Shaping a nanobody against a Paenibacillus sRNA regulator

The surface this nanobody covers is largely helical, a patch of aliphatic and aromatic side chains bordered by polar and acidic ones. It belongs to the target, the N-terminal region of a sugar transport-related sRNA regulator from Paenibacillus.

Target sequence: MLTIEHYLTLYRRFADKLRDEVEVSLVDVADALYCTERNARLILRKLSEESFIEWKAGQGRGNRSRIIFREDNESLLLGLAQKFTEAGDCNKAFHLLQTFSADTATIEIFMAWMSNGLSSL

Starting nanobody: QVQLQESGGGLVQAGGSLRLSCAASGTDVSSHNNGWYRQAPGKERELVAGIFTSGYKMYADSVKSRFTISRDNAKNTVYLQMNSLKPEDTAVYYCAALESGGSSPWYWGQGTQVTVSS

Computed backbone of the complex, before any changes:
């Protein structure tokens, strides 16, 4: 699973648009990622090192982690889908949009605009 | 009722710049996916640039690096900055919007004429 896909998974499960940061347990992160707590910690470290999140391990209530999501979810998703489409992997692009998009209109508009030959800079 | 009003068109020399504005009323542009389309005489209307609710932007190859779409939520306005204009950019430019959530019809402005002289 790509680093961006880990980000999108955690964002979908834990982000709260009413708060700057969220508290999560390492057990909850491991459950969301279908991995061990050790691997969840490694994934969080990589996300922090690549500036997708700000991660403050063991600083939350009950030694829970505090996470700030640094990237806009929809922009990352659309950018990734566009890269796969440009590489000719339209099936992967569509799968990503279905998996991580809650908004059917966004999928339809993206597909329509790609069909009209639009792309990002 | 959602209404879109384009402005900023006109006559400009090749190599010049224009900024088109699309002022919205009856809704917030922050809740929209917005597009700029153009139609030259005798041609079909074509999509030029789009901006998603998130701010993700897409452009036709013919205008990439010369045109920039943007949105100013405080002014409830979508812009198209057009630089390095060419005679083939001559067209009526239309602003379009689709509300987030996909349940509302696509809304159009009345258009603004852009004419680029050689």
């Amino acid at each position: 699973m790509l680093t961006i896909e880990h980000y999108l998974t955690l964002y979908r499960r834990f982000a709260d648009k009413l708060r700057d940061e969220v508290e999560v347990s390492l057990v909850d992160v491991a459950d969301a990622l279908y991995c061990t707590e050790r691997n969840a910690r490694l994934i969080l470290r990589k996300l922090s090192e690549e500036s997708f999140i700000e991660w403050k391990a063991g600083q939350g209530r009950g030694n829970r982690s505090r996470i700030i999501f640094r990237e806009d979810n929809e922009s990352l998703l659309l950018g990734l889908a566009q890269k796969f489409t440009e590489a000719g992997d339209c099936n992967k692009a569509f799968h990503l949009l279905q998996t991580f998009s809650a908004d059917t209109a966004t999928i339809e508009i993206f597909m329509a605009w790609m069909s009209n030959g639009l792309s990002s800079l | 009722q959602v209404q879109l009003q384009e402005s900023g068109g006109g006559l400009v020399q090749a190599g010049g710049s224009l900024r088109l504005s699309c002022a919205a009323s009856g809704t917030d542009v922050s809740s929209h996916n917005n597009g700029w389309y153009r139609q030259a005489p005798g041609k079909e209307r074509e999509l030029v640039a789009g901006i998603f609710t998130s701010g993700y932007k897409m452009y036709a190859d013919s205008v990439k690096s010369r045109f920039t779409i943007s949105r100013d939520n405080a002014k409830n306005t979508v812009y198209l900055q057009m630089n390095s204009l060419k005679p083939e950019d001559t067209a009526v430019y239309y602003c379009a919007a689709l509300e987030s959530g996909g349940s509302s019809p696509w809304y159009w402005g009345q258009g603004t004429q852009v004419t680029v002289s050689s």

Residues are numbered sequentially along each chain, without an antibody numbering scheme. However plausible they look, all structures and binding effects here are computed, not measured.

At the start, the binder's CDR2 loop makes most of the contacts, laying F52, Y56 and M58 across a patch that includes target L78, I109, F110 and W113. Each variant is built on, and compared with, the best design so far, called the working design.

We begin with Y56T. Binder Y56 lies against target S75, L78, G79 and S120 and hydrogen bonds to Q82. What Y56T produces is much weaker predicted binding, and it is dropped. No reliable placement of the binder emerges. Threonine is probably too small to cover the helix surface that the ring occupies.

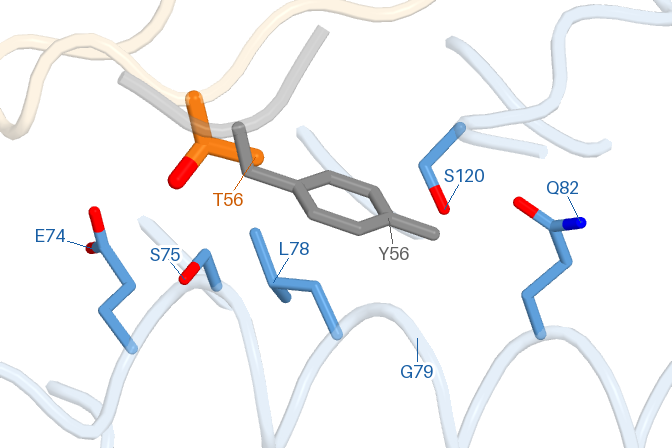
Y56T, with the old side chain gray, the new one orange, and target residues including L78, G79 and Q82 blue. Only one of the repeated predictions is pictured each time, with dashes for its possible hydrogen bonds; the text counts only contacts that most of the models share.

W106Y changes a binder CDR3 residue that has no lasting contact with the target. Predicted affinity is higher, and W106Y enters the working design. The tyrosine makes no stable contact either, but binder S103 now meets target E108. The benefit may be indirect, with the smaller ring letting the loop settle differently.

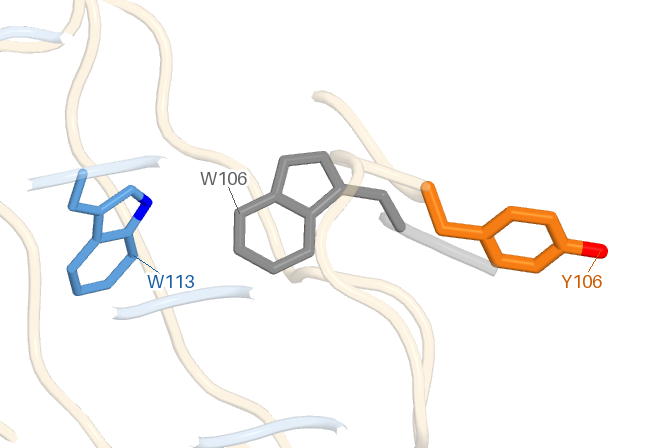
W106Y, shown with target W113.

M58L+S104L alters binder M58, which rests on target F110, W113, M114, L118 and S119, and S104, which has no regular target partner. In this variant, binding is predicted to be far weaker, so neither mutation is kept. L58 touches target Q82, W113 and M114, and binder Y56 loses target S120. Branched leucine may fit this arrangement less well than flexible methionine, though S104L could also be responsible.

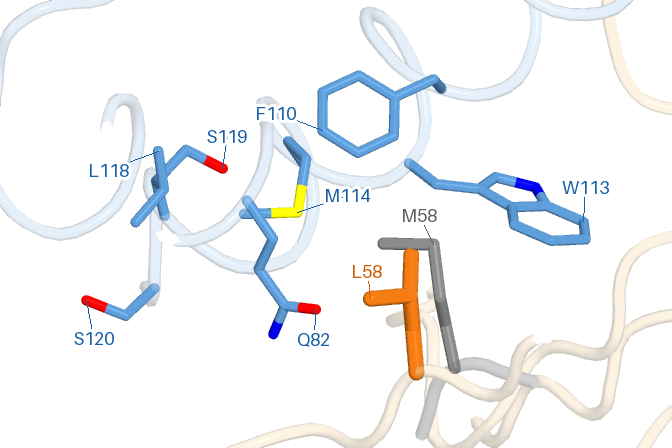
M58L among target Q82, F110, W113, M114 and L118.

N33P+Y56F changes binder N33, a CDR1 residue against target I109, and removes the hydroxyl from Y56, which hydrogen bonds to target Q82 and S120. Binding is expected to increase, and both mutations are carried forward. P33 reaches target W113 as well as I109, F56 keeps the ring's packing without the hydrogen bonds, and binder S54 gains a hydrogen bond to target S75. Credit cannot be divided, but alongside Y56T this suggests that the ring matters more than the hydroxyl.

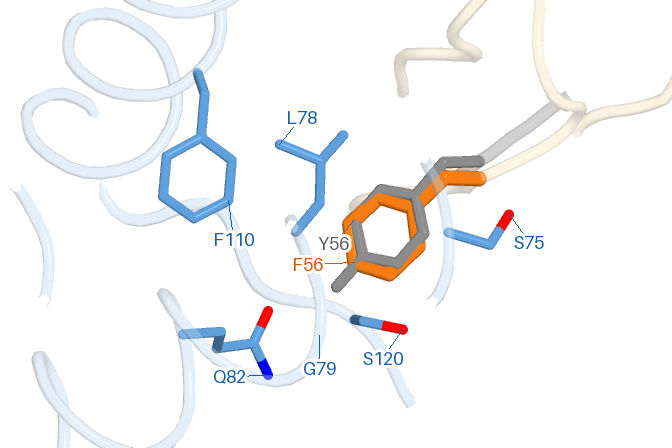
Y56F beside target S75, L78, G79, Q82 and S120.

S31R+M58L pairs a mutation at binder S31, which has no settled contact, with leucine in place of the methionine lying over target F110, W113 and their neighbours. This binder is predicted to bind much less avidly and is set aside. R31 finds no partner, L58 trades target S119 for Q82, and binder F56 loses target S120. These modest changes do not readily explain so large a drop.

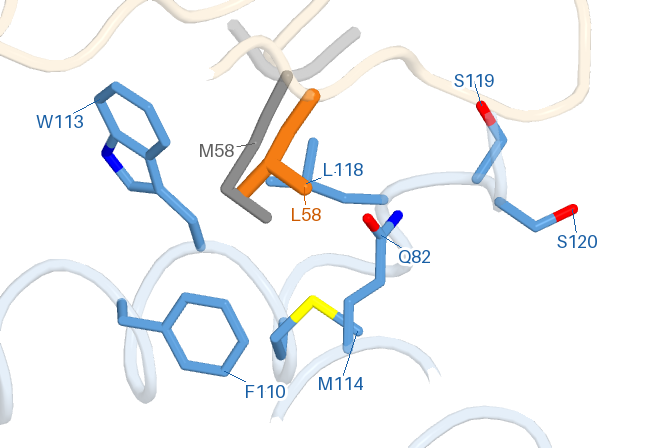
M58L with target Q82, F110, W113, L118 and S119.

M58L+S104L now returns on the background containing P33 and F56, where binder M58 still covers the patch around target W113 and S104 remains unengaged. Predicted affinity falls sharply, and the working design stands. L58 contacts target W113, M114 and L118 through S120 but misses F110, while binder F56 loses target S75. Poorer packing is plausible, but again the leucine is not tested alone.

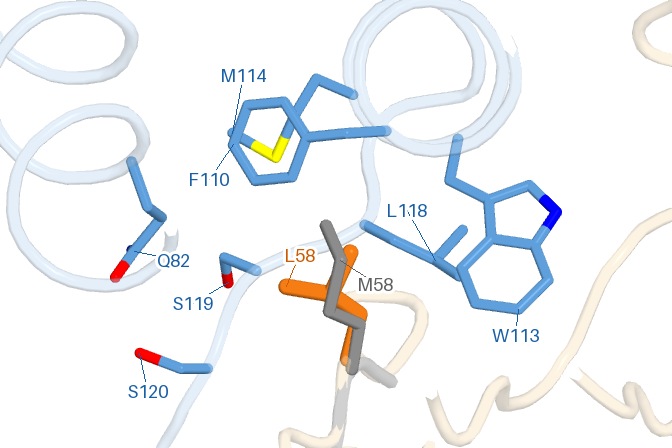
M58L near target F110, W113, M114, L118 and S120.

F52Y+S54W changes binder F52, nestled among target L78, T106, I109, F110 and W113, and S54, which hydrogen bonds to target E74 and S75. The pair produces far weaker predicted binding and is discarded. The binder can no longer be placed with confidence. A hydroxyl may be unwelcome in that greasy pocket, and tryptophan may crowd the site of a small polar residue; either could suffice.

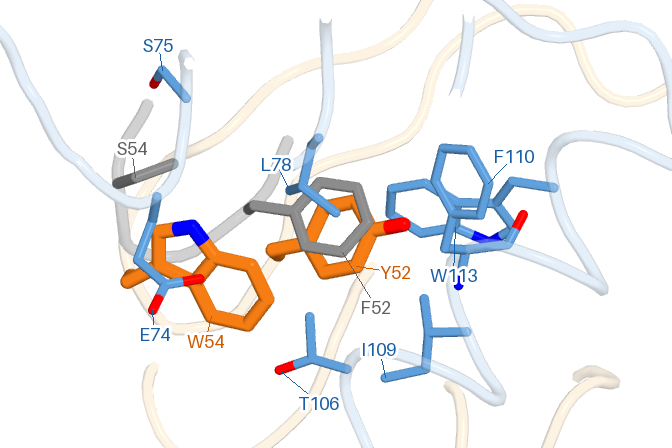
F52Y+S54W with target E74, S75, L78, I109 and F110.

T53K+M58L replaces binder T53, which hydrogen bonds to target E74, together with M58 on the patch around target F110 and W113. Computed affinity is higher, and both mutations join the working design. K53 bonds to target E74 through the backbone, and L58 sits against target Q82, F110 and W113.

The whole binder also shifts. Its P33 gains target A105, and its framework residues Y37 and L47 gain target A112 and I109, respectively. Meanwhile P33 and F52 leave target W113, and L47 leaves target L118. Since M58L has also appeared in much poorer variants, its effect seems to depend on the accompanying mutation and the resulting pose. Neither mutation can be credited alone.

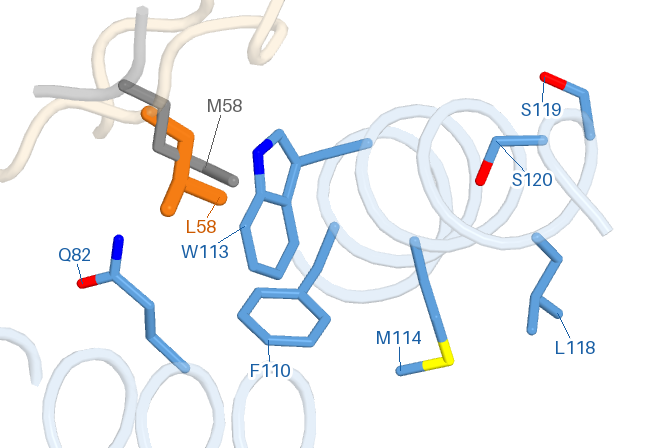
M58L with target Q82, F110, W113 and neighbouring residues.

N34M changes a binder CDR1 residue that only grazes target I109. In this variant, the modelled association is far weaker, so N34 stays. M34 merely brushes target W113, but the binder moves, undoing the new contacts of P33, Y37 and L47, while its K53 forms a salt bridge with target D103. N34 may support the loop shape that holds the pose.

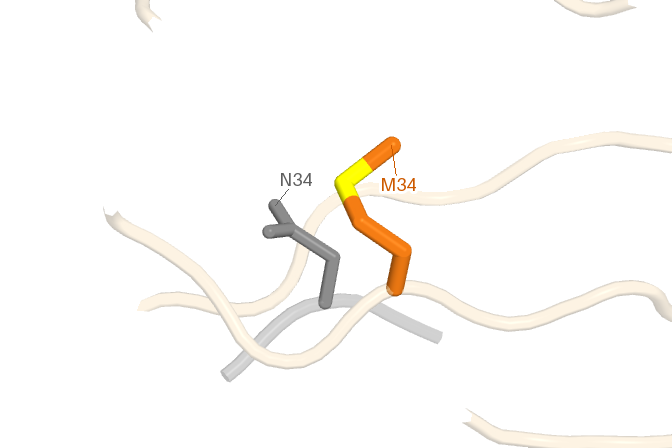
N34M, with no target residue near enough to be drawn.

G35M+L58T enlarges binder G35, which skims target I109, and shortens L58, which lies on target Q82, F110 and W113. Binding is expected to decrease greatly, and the pair is dropped. M35 presses on target I109, but T58 retains only W113, and binder Y37 and L47 both lose target A112, with L47 also losing I109. Threonine probably underfills its site, and methionine may push the framework away.

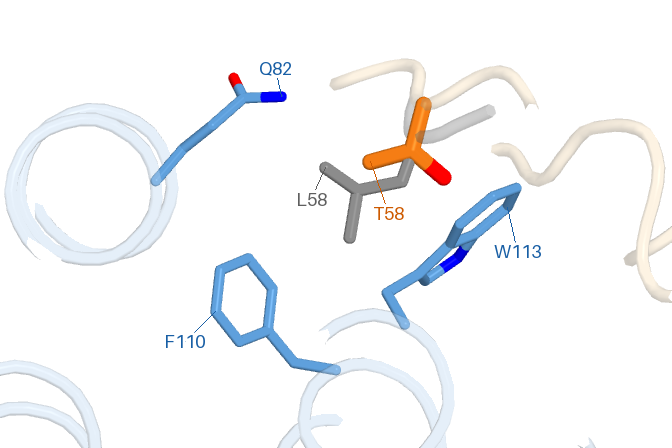
L58T against target Q82, F110 and W113.

L98I moves the branch point of a binder CDR3 side chain that touches target A105, E108 and I109. This binder is predicted to bind about as avidly as the working design, which keeps L98. I98 holds only target A105, and binder Y37 and F56 lose target A112 and Q82, respectively. Those contacts appear dispensable, unless the salt bridge gained between binder K53 and target D103 compensates.

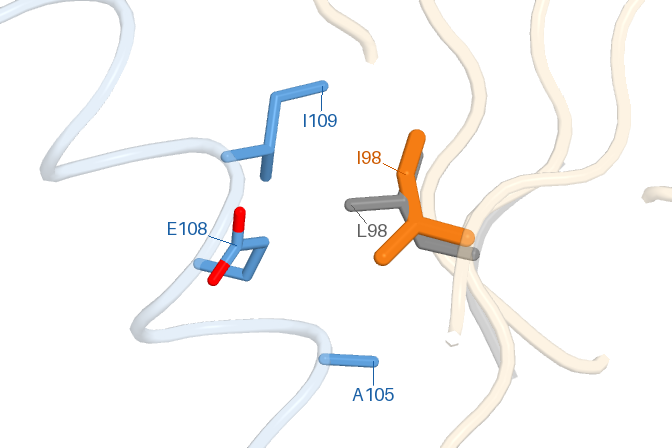
L98I beside target A105, E108 and I109.

F52L+Y106F changes binder F52, seated among target L78, T106, I109 and F110, and binder Y106, which by now leans on target E108. Predicted affinity drops steeply, and neither is retained. The binder adopts a different pose, with L52 on target W113 and F106 lacking a stable contact. Losing the ring at 52 is a likely cause, although the mutations are not separated.

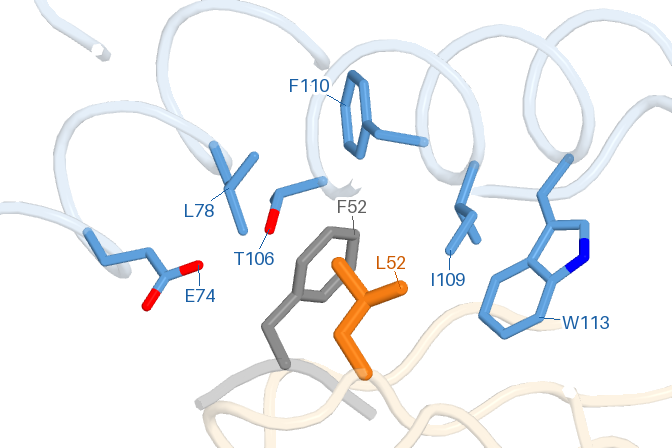
F52L with target L78, T106, I109, F110 and W113.

L58Y puts an aromatic ring where the binder's leucine meets target Q82, F110 and W113. The result is much weaker predicted binding, so leucine remains. Y58 hydrogen bonds to the backbone of target W113 and reaches M114, but loses F110. The binder shifts, giving up contacts at P33, Y37 and L47. The ring seems too bulky for the working pose, and a new hydrogen bond apparently cannot repay that cost.

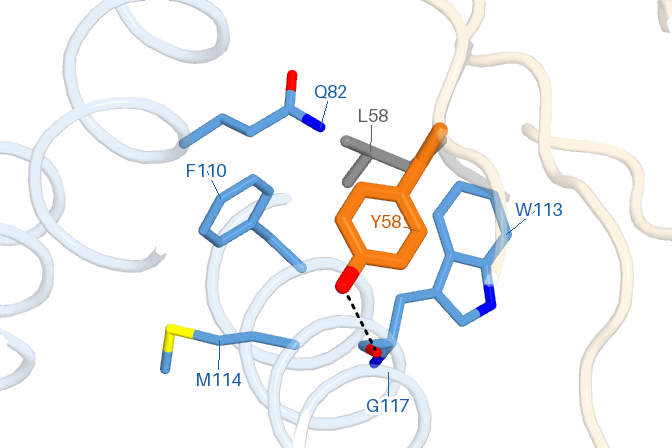
L58Y among target Q82, F110, W113 and M114.

L98F+S100T enlarges two binder CDR3 residues: L98, which touches target A105, E108 and I109, and S100, which hydrogen bonds to the backbone of target A105. Predicted affinity is similar to that of the working design, which stays unchanged. F98 rests only on target I109, and T100 just grazes target A105 without the hydrogen bond. Binder Y37 and P105 lose target A112 and E108, respectively, while binder K53 gains a salt bridge with target D103. As with L98I, the lost contacts may matter little, or the salt bridge may offset them.

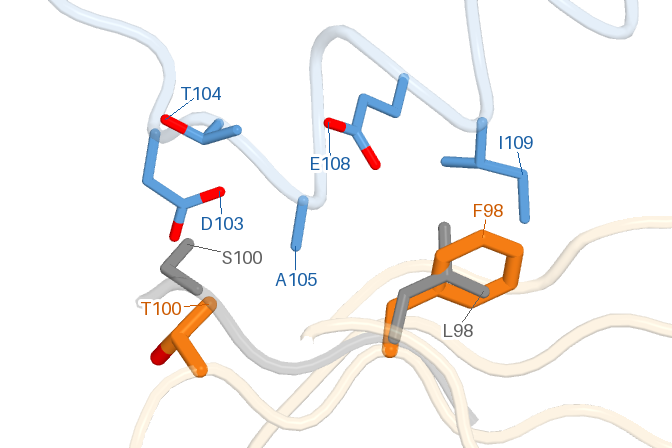
L98F+S100T beside target D103, T104, A105, E108 and I109.

K53Y+S100R replaces binder K53, with its backbone hydrogen bond to target E74, and S100, which bonds to the backbone of target A105. Computed affinity is far lower, and the variant is set aside. Y53 keeps the bond and rests against E74, but R100 has no steady partner. The binder slides toward target L118, losing contacts at P33, Y37 and L47. Arginine may not fit where serine and threonine do, though tyrosine could also drive the movement.

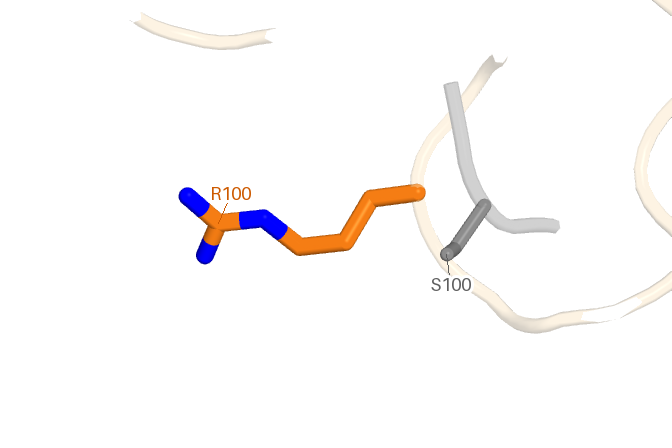
S100R, with the old binder laid onto the new pose and no target residue close enough to draw.

Y59L changes a binder residue that makes a backbone hydrogen bond to target W113. In this variant, binding is predicted to be about as strong as before, and Y59 is kept. L59 makes the same bond, as one would expect when the interaction uses the main chain.

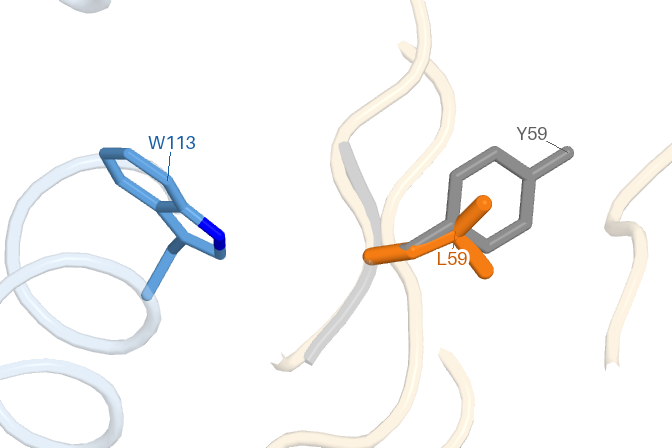
Y59L, shown with target W113.

N34E+S54E introduces acids at binder N34, in glancing contact with target I109, and S54, hydrogen bonded to target E74 and S75. Binding is expected to decrease greatly, and neither is adopted. No dependable pose is found. Glutamate at 54 would probably be repelled by target E74 and nearby D72, while N34M has already suggested that position 34 is sensitive.

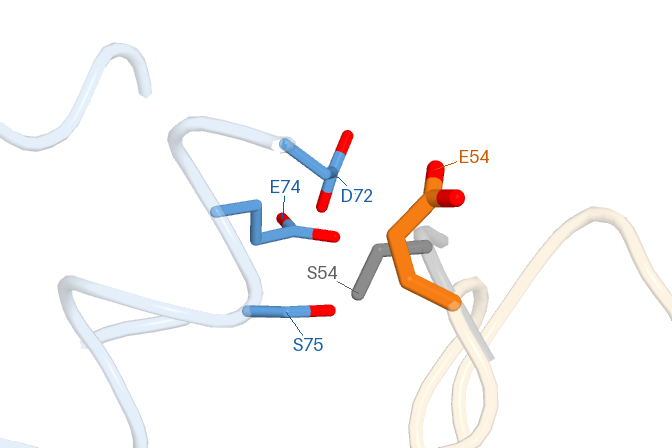
S54E near target D72, E74 and S75.

The best design overall carries N33P+T53K+Y56F+M58L+W106Y. It is predicted to bind far better than the starting nanobody, with a confidently modelled interface.

Final sequence: QVQLQESGGGLVQAGGSLRLSCAASGTDVSSHPNGWYRQAPGKERELVAGIFKSGFKLYADSVKSRFTISRDNAKNTVYLQMNSLKPEDTAVYYCAALESGGSSPYYWGQGTQVTVSS

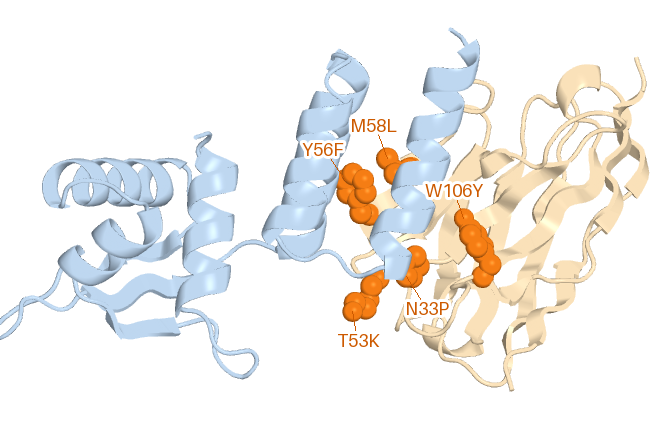
The whole final complex, with the target pale blue, the binder pale orange and the side chains that differ from the start as orange spheres.

For this target, the predictions favor a hydrophobic CDR2 core with closely matched shapes. That means phenylalanine at binder 52 against target L78, T106, I109 and F110, and an aromatic ring at 56 over target L78, G79 and Q82. Binder 58 suits a medium-sized nonpolar side chain on target F110 and W113, with leucine favored only in the company of K53. At the acidic rim, they favor a small, neutral hydrogen bonding residue at binder 54, facing target E74 and S75.

Around that core, the favored binder sets P33 and L47 along the target helix bearing I109, places Y106 by target E108, and keeps N34 despite its slight contact. Binder 59 and 98 tolerate the hydrophobic replacements tried, and 100 accepts threonine. The predictions argue against threonine at 56 and tyrosine at 58 and, less certainly because the mutations come in pairs, against replacing F52, shrinking 58, putting bulk or negative charge at 54, and putting arginine at 100. They favor preserving the fit of the whole surface over adding an isolated hydrogen bond or salt bridge.